Scientist: The target is a bacterial arsenate reductase, and the site spans a strand edge with neighboring helices and loops. The binder is a nanobody, numbered sequentially along its chain.

Target: MKLYGIPNCNTVKKARTWLTKNHIDIPFHDFKKQGVSEELLKAWLKQVNWEKLVNRQGTTWRQLPDEAKAAVCDESSAIRLMLEKSSVIKRPVLEMDGKIILGFDEAIYQTLFRTK

Starting nanobody: EVQLLESGGGLVQPGGSLRLSCAASGFSSYSGLSSWVRQAPGKGPEWVSGILEPFDTIYYARSVEGRFTISRDNSKNTLYLQMNSLRAEDTAVYYCAKSPSIVLGLDDDSFDHRGQGTLVTVSS

Computed backbone of the complex, before any changes:
């Protein structure tokens, strides 16, 4: 199990606080410090459409020029953007048993960790 | 074309029971989050229950735990919600929702597909 994200993001903080409160110790991958590989993104995109993985509601996306936004139109172009600007990646990403879960919900996290 | 059709809603007295069904069509393969979401008049949507397909685990909102039971019949591609001990506060339009990926939150990006809904009215 592994948690990916940017540690100062509010949703990532909620997830990490919940994990700490529940004595769950899993590795954290900081996108900014440790980077993101193309191989990782391709593996995730086997499970999720690129439109779900790119955070188009966040500040990094909204600050892109209109031409740059329009250029992101398929999986390949989305990968290039996420490699260049890891802050566009939806976070946190929880990797568990070869599957990914995007975002945080306390009740769903409680279900994922309490009975397994 | 993917379609979700909810049924089984109606008028029921407090303490009564209803069973909702969600028939899915147009899916070739579906894993991820299969859920029931409800929206009461004038209120925002609420996750009621879900099945986390990759982990064989079932989630219930605190407000319905112990009263509602989610299940599925994969041979019929149908999701069910058995609602017991119904209360006036359970009055809402109930939607089934499906997503091939587990994306948490109640925004438009959380649902790939949602049905038209079925009205449940719990009233004396």
């Amino acid at each position: 199990m592994k948690l990916y994200g940017i540690p100062n993001c509010n949703t990532v903080k909620k997830a990490r606080t919940w994990l700490t409160k529940n004595h769950i110790d899993i590795p954290f991958h900081d996108f900014k410090k440790q980077g993101v590989s193309e191989e990782l993104l391709k593996a995730w995109l086997k499970q999720v459409n690129w439109e779900k993985l790119v955070n188009r509601q966040g500040t990094t996306w909204r600050q892109l020029p209109d031409e740059a936004k329009a250029a992101v139109c398929d999986e390949s172009s989305a990968i290039r953007l996420m490699l260049e600007k890891s802050s566009v990646i939806k976070r946190p990403v929880l990797e568990m048993d070869g599957k990914i879960i995007l975002g945080f919900d306390e009740a769903i996290y409680q279900t994922l960790f309490r009975t397994k | 074309e993917v379609q979700l059709l909810e049924s089984g809603g109606g008028l029921v007295q407090p303490g009564g029971s209803l069973r909702l069904s969600c028939a899915a069509s147009g899916f070739s393969s579906y894993s991820g989050l299969s859920s029931w979401v409800r929206q009461a008049p004038g209120k925002g949507p609420e996750w009621v229950s879900g099945i986390l397909e990759p982990f064989d685990t079932i989630y219930y909102a605190r407000s319905v735990e112990g009263r509602f039971t989610i299940s599925r019949d994969n041979s019929k591609n149908t999701l069910y919600l058995q609602m017991n001990s119904l209360r006036a506060e359970d009055t809402a339009v109930y939607y089934c929702a499906k997503s091939p990926s587990i994306v948490l939150g109640l925004d438009d990006d959380s649902f790939d597909h949602r049905g038209q809904g079925t009205l449940v009215t719990v009233s004396s």

Colleague: All structures, and every verdict on whether a substitution helps binding, are computed rather than measured. Each mutant is made from, and compared with, the best design so far, the incumbent.

Scientist: What does L52I do in CDR2?

Colleague: It ranks better and becomes the incumbent. Both side chains rest against target Leu112, and binder Phe55 now reaches target Asp97. Branching nearer the backbone may seat the loop better.

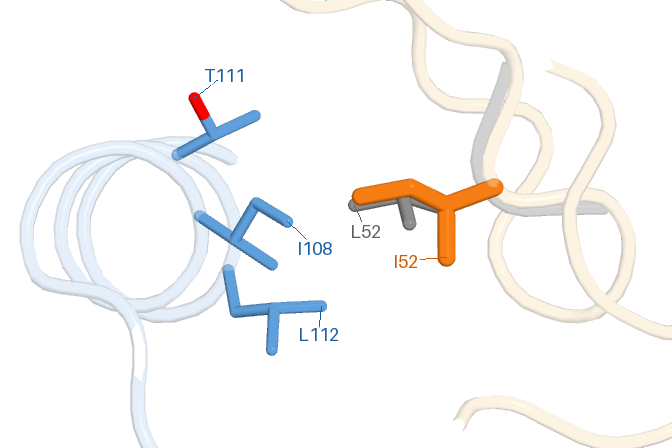
L52I, with the old side chain gray, the new one orange, and target Ile108, Thr111 and Leu112 blue. In every panel, a dashed line is a polar contact in that particular model; the text follows the consensus of the predictions, so the two can differ.

Scientist: And G32P in CDR1?

Colleague: It ranks far worse. The glycine has no lasting target contact, yet the mutant has no reliable binding pose. Proline may force an unsuitable backbone shape.

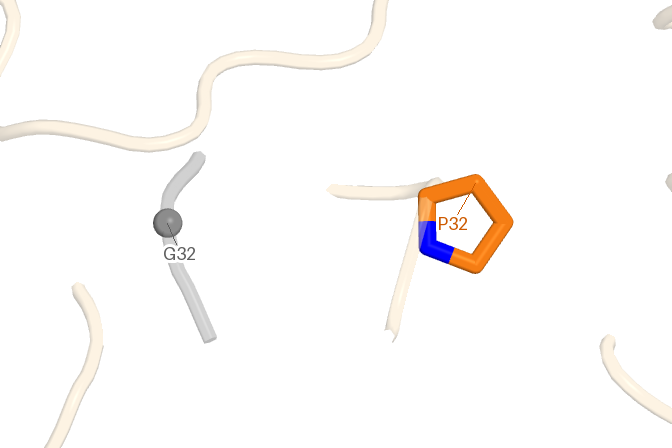
G32P overlaid on the earlier pose, with no target residue close enough to draw.

Scientist: What about L104G in CDR3?

Colleague: The calculation strongly disfavors it. Binder Leu104 nestles among target Ile101, Gly103, Phe104, Asp105, Ile108 and Tyr109, with a backbone hydrogen bond to target Leu102. Glycine gives no dependable pose, probably because this largely hydrophobic pocket is left empty.

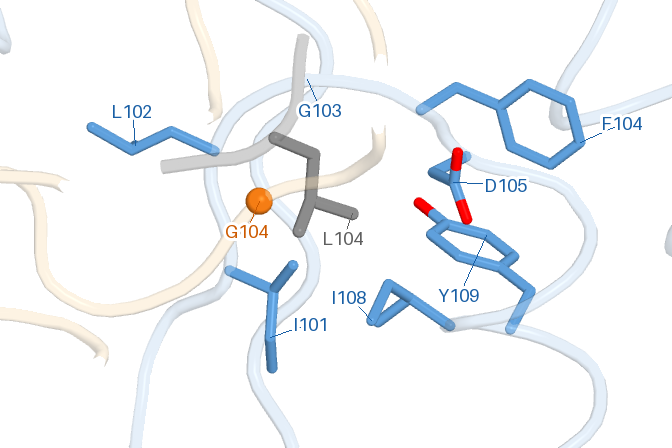
L104G with target Ile101, Phe104, Ile108 and Tyr109.

Scientist: And L104F?

Colleague: It ranks far lower, and its placement is uncertain. Phenylalanine is hydrophobic, but its rigid ring presumably fits poorly where leucine sits.

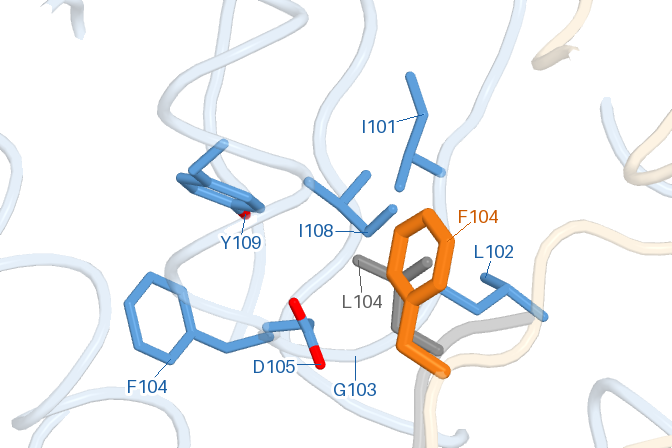
L104F with target Ile101, Phe104, Ile108 and Tyr109.

Scientist: How does T57K fare in CDR2?

Colleague: It ranks higher and joins L52I in the incumbent. Lysine keeps threonine's contact with target Thr111 and adds hydrogen bonds to the backbone of target Leu112 and Arg114. Its length likely brings an amino group within reach of their carbonyls.

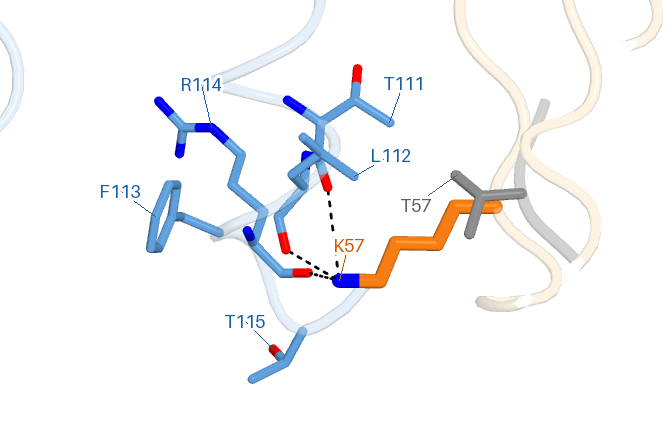
T57K with target Thr111, Leu112 and Arg114.

Scientist: What about S28T in CDR1?

Colleague: The ranking is about the same, so serine stays. Neither residue makes sustained contact with the target.

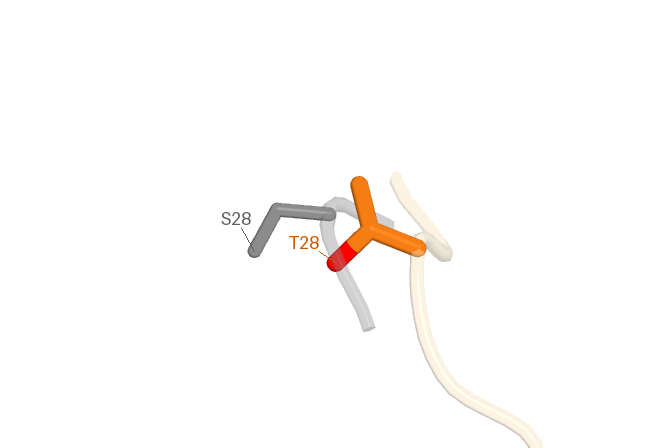
S28T, with no target residue close enough to draw.

Scientist: And Y59T in CDR2?

Colleague: It ranks worse. Both residues touch target Ile108 and Thr111, and binder Ile52 even gains contact with that isoleucine. The contacts don't explain the drop, though tyrosine's broad ring may cover the helix better.

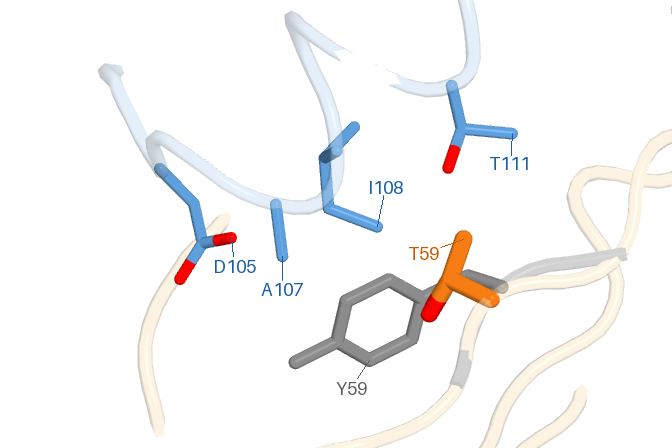
Y59T with target Ile108 and Thr111.

Scientist: What happens with L104S in CDR3?

Colleague: This mutant ranks far worse. Serine keeps the backbone hydrogen bond and also bonds its hydroxyl to the backbone of target Leu102, but loses target Ile101, Ile108 and Tyr109. The polar bond apparently cannot replace hydrophobic packing.

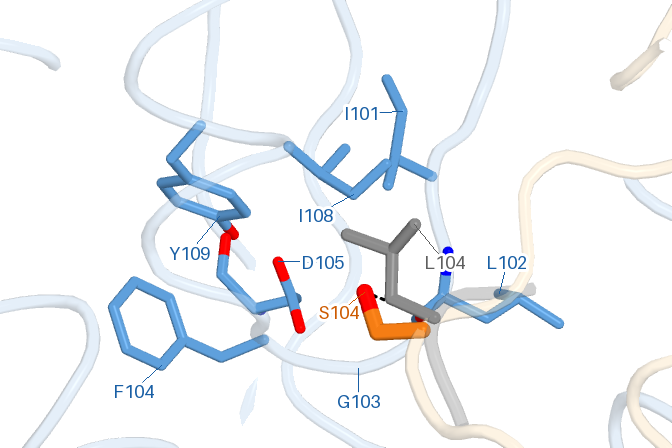
L104S with target Ile101, Leu102, Ile108 and Tyr109.

Scientist: And L104F, now with binder Lys57 present?

Colleague: Again it is strongly disfavored, with no trustworthy pose. The added CDR2 hydrogen bonds don't seem to offset losing leucine's fit.

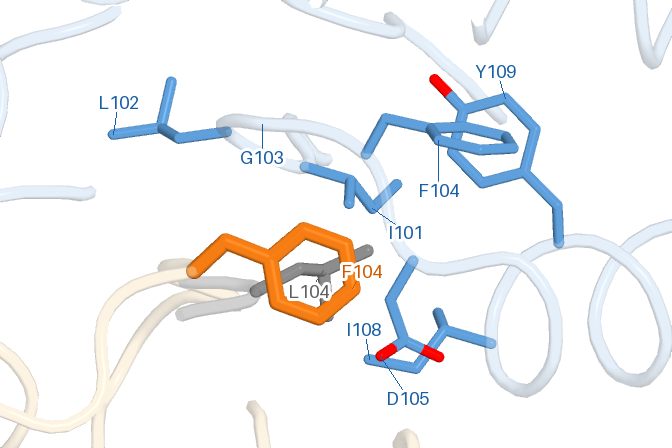
L104F with target Ile101, Gly103, Ile108 and Tyr109.

Scientist: What does I102Y do in CDR3?

Colleague: It ranks far lower. Like isoleucine, tyrosine touches target Ile101 and pairs its backbone with target Leu102. However, binder Leu104 loses contact with target Asp105, so the larger ring may disturb how the loop sits.

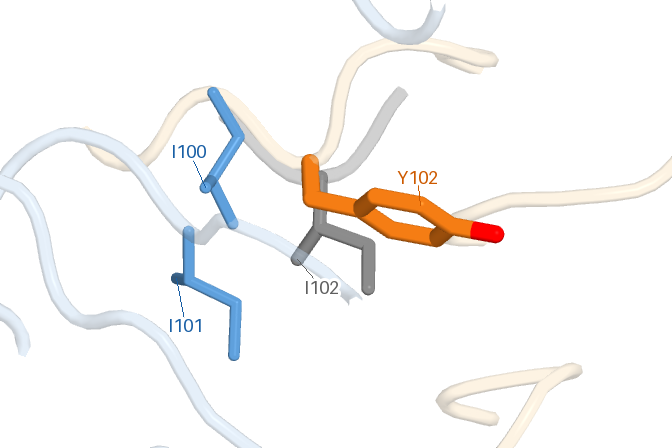
I102Y with target Ile100 and Ile101.

Scientist: And F111W, further along CDR3?

Colleague: The calculation ranks it far worse. Binder Phe111 only grazes target Lys52, yet tryptophan leaves the pose unresolved. Its bulk might distort CDR3 itself.

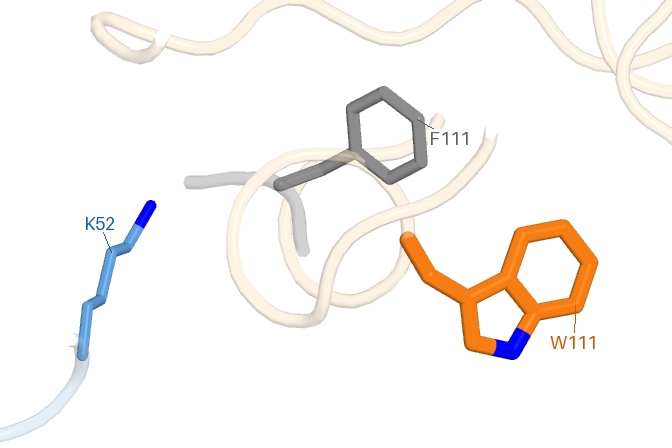
F111W overlaid on the earlier pose, with target Lys52.

Scientist: How about V103K in the same loop?

Colleague: It is heavily disfavored. Valine lies against target Leu102, whereas the lysine mutant cannot be placed reliably. It may lose that packing while bringing positive charge near target Lys52 and Lys90.

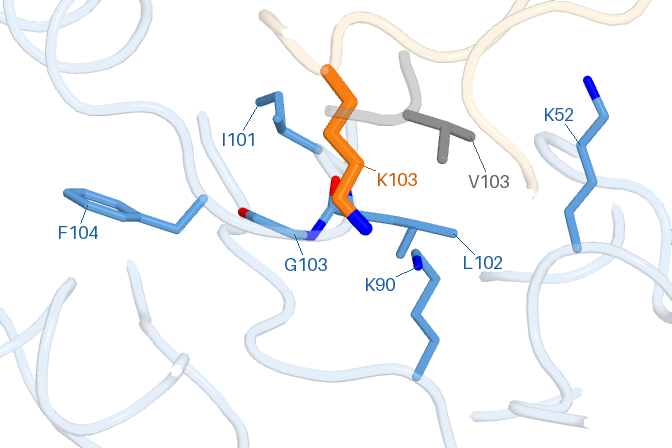
V103K overlaid on the earlier pose, with target Lys52, Lys90 and Leu102.

Scientist: What about I52D in CDR2?

Colleague: That ranks far lower. Isoleucine meets target Thr111 and Leu112, while aspartate yields no convincing pose. Burying a charge against this patch is probably costly.

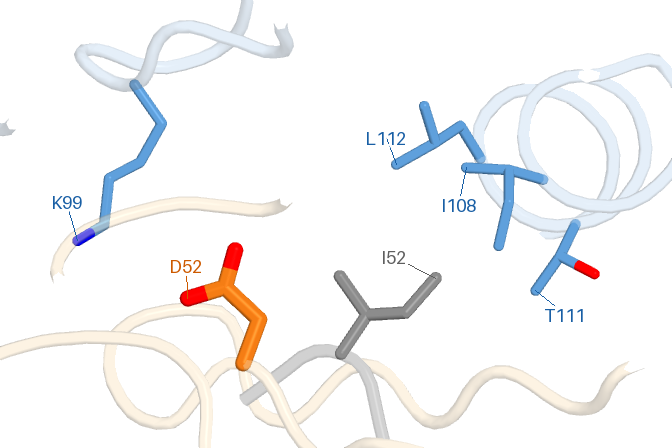
I52D with target Ile108, Thr111 and Leu112.

Scientist: And S101A in CDR3?

Colleague: It ranks about level, and the incumbent stands. Both residues touch target Val48, suggesting that the hydroxyl adds little in this design.

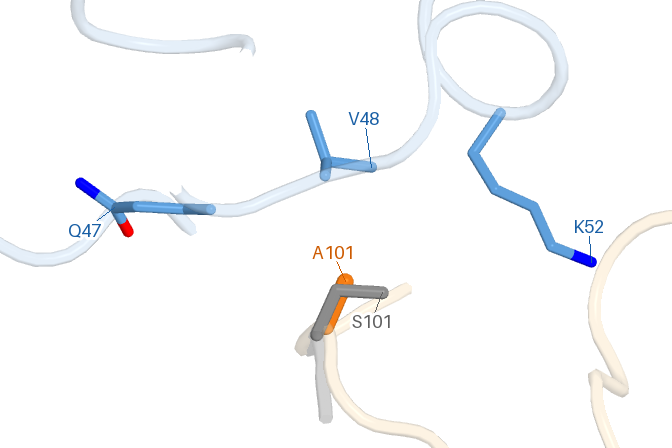
S101A with target Gln47, Val48 and Lys52.

Scientist: What does K57W do in CDR2?

Colleague: It ranks far worse, with no well-defined pose. Tryptophan is bulky and probably cannot reproduce lysine's hydrogen bonds to the backbone of target Leu112 and Arg114.

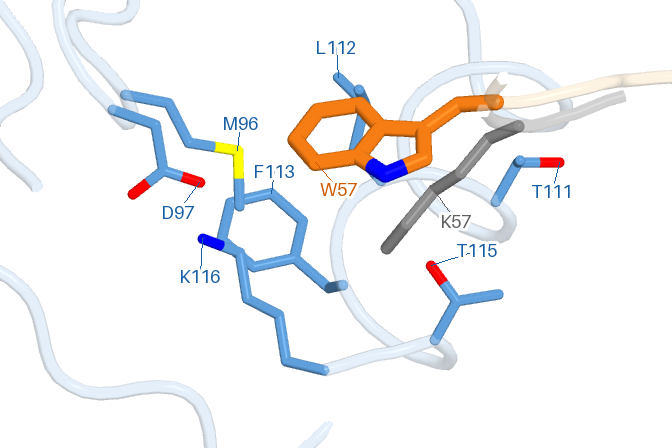
K57W with target Thr111, Leu112 and Phe113.

Scientist: And Y59I nearby?

Colleague: The calculation strongly disfavors it. Isoleucine still meets target Ile108 and Thr111, but binder Lys57 loses its hydrogen bond to target Leu112. As with threonine, a smaller, branched side chain seems a poor substitute for the ring.

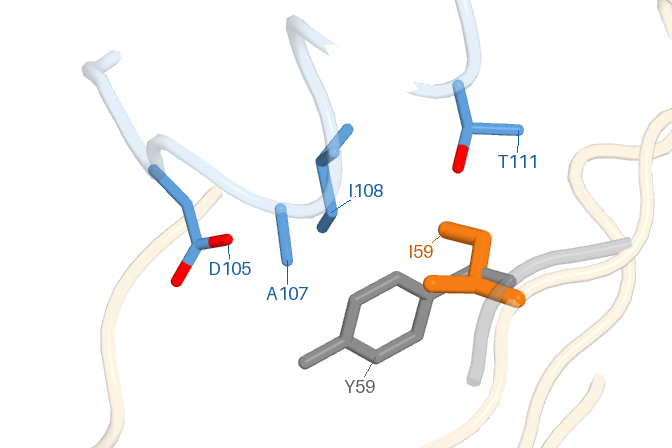
Y59I with target Ile108 and Thr111.

Scientist: How does P100D fare in CDR3?

Colleague: It ranks far better and is carried forward. Either residue merely brushes target Gln47, so the benefit looks indirect: binder Ser101 gains a hydrogen bond to target Lys52, and the binder's framework Trp47 reaches target Asp105. Removing proline may let the loop settle, and negative charge may suit the nearby lysine.

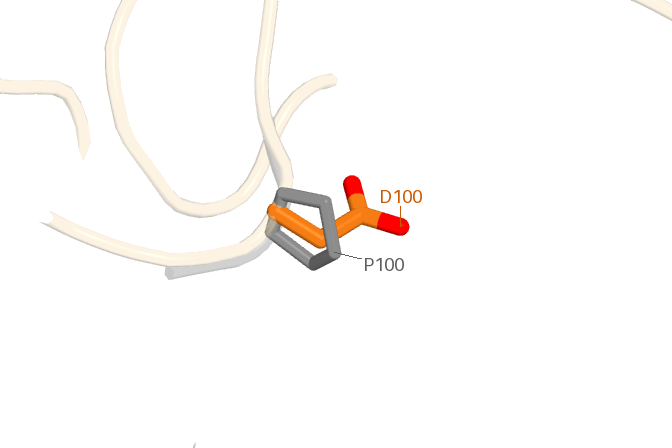
P100D, with no target residue close enough to draw.

Scientist: And F55M in CDR2?

Colleague: It ranks lower. Methionine keeps target Met96, Lys99 and Leu112 but loses Asp97 and Ile101. Binder Ile52, Lys57 and Arg62 also lose their respective links to target Thr111, Arg114 and Glu106, so the ring may brace this whole side.

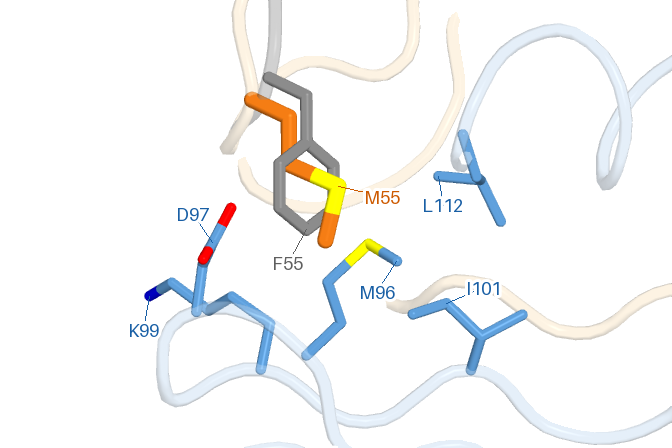
F55M with target Met96, Asp97, Lys99, Ile101 and Leu112.

Scientist: Which design is best overall?

Colleague: L52I/T57K/P100D, which ranks far better than the start and has a confidently predicted interface.

Its sequence: EVQLLESGGGLVQPGGSLRLSCAASGFSSYSGLSSWVRQAPGKGPEWVSGIIEPFDKIYYARSVEGRFTISRDNSKNTLYLQMNSLRAEDTAVYYCAKSDSIVLGLDDDSFDHRGQGTLVTVSS

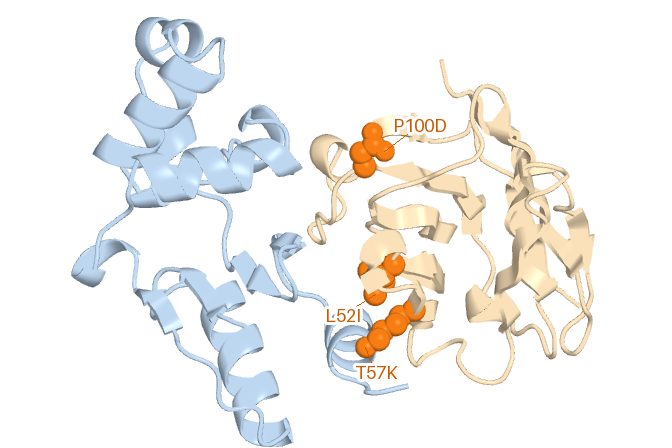
The final complex, with the target pale blue, the binder pale orange and the substituted side chains as orange spheres.

Scientist: So what does this target want from a binder?

Colleague: The predictions favor a CDR3 whose Ile102 and Leu104 pair with the target's strand backbone, with Val103 packed alongside. At binder position 104, leucine outranks smaller, polar and aromatic replacements. In CDR2 they favor hydrophobic Ile52, aromatic Phe55 and Tyr59, and Lys57 as a long hydrogen-bond donor.

Around that core, binder Asp107, Asp109 and Asp112 form modelled salt bridges with target Lys90, Arg56 and Lys52, respectively, though no mutant tests them. Aspartate is favored over proline at binder position 100.

In the binder, the predictions argue against aspartate at 52, lysine at 103, proline at 32, and bulkier aromatics at 57, 102 and 111.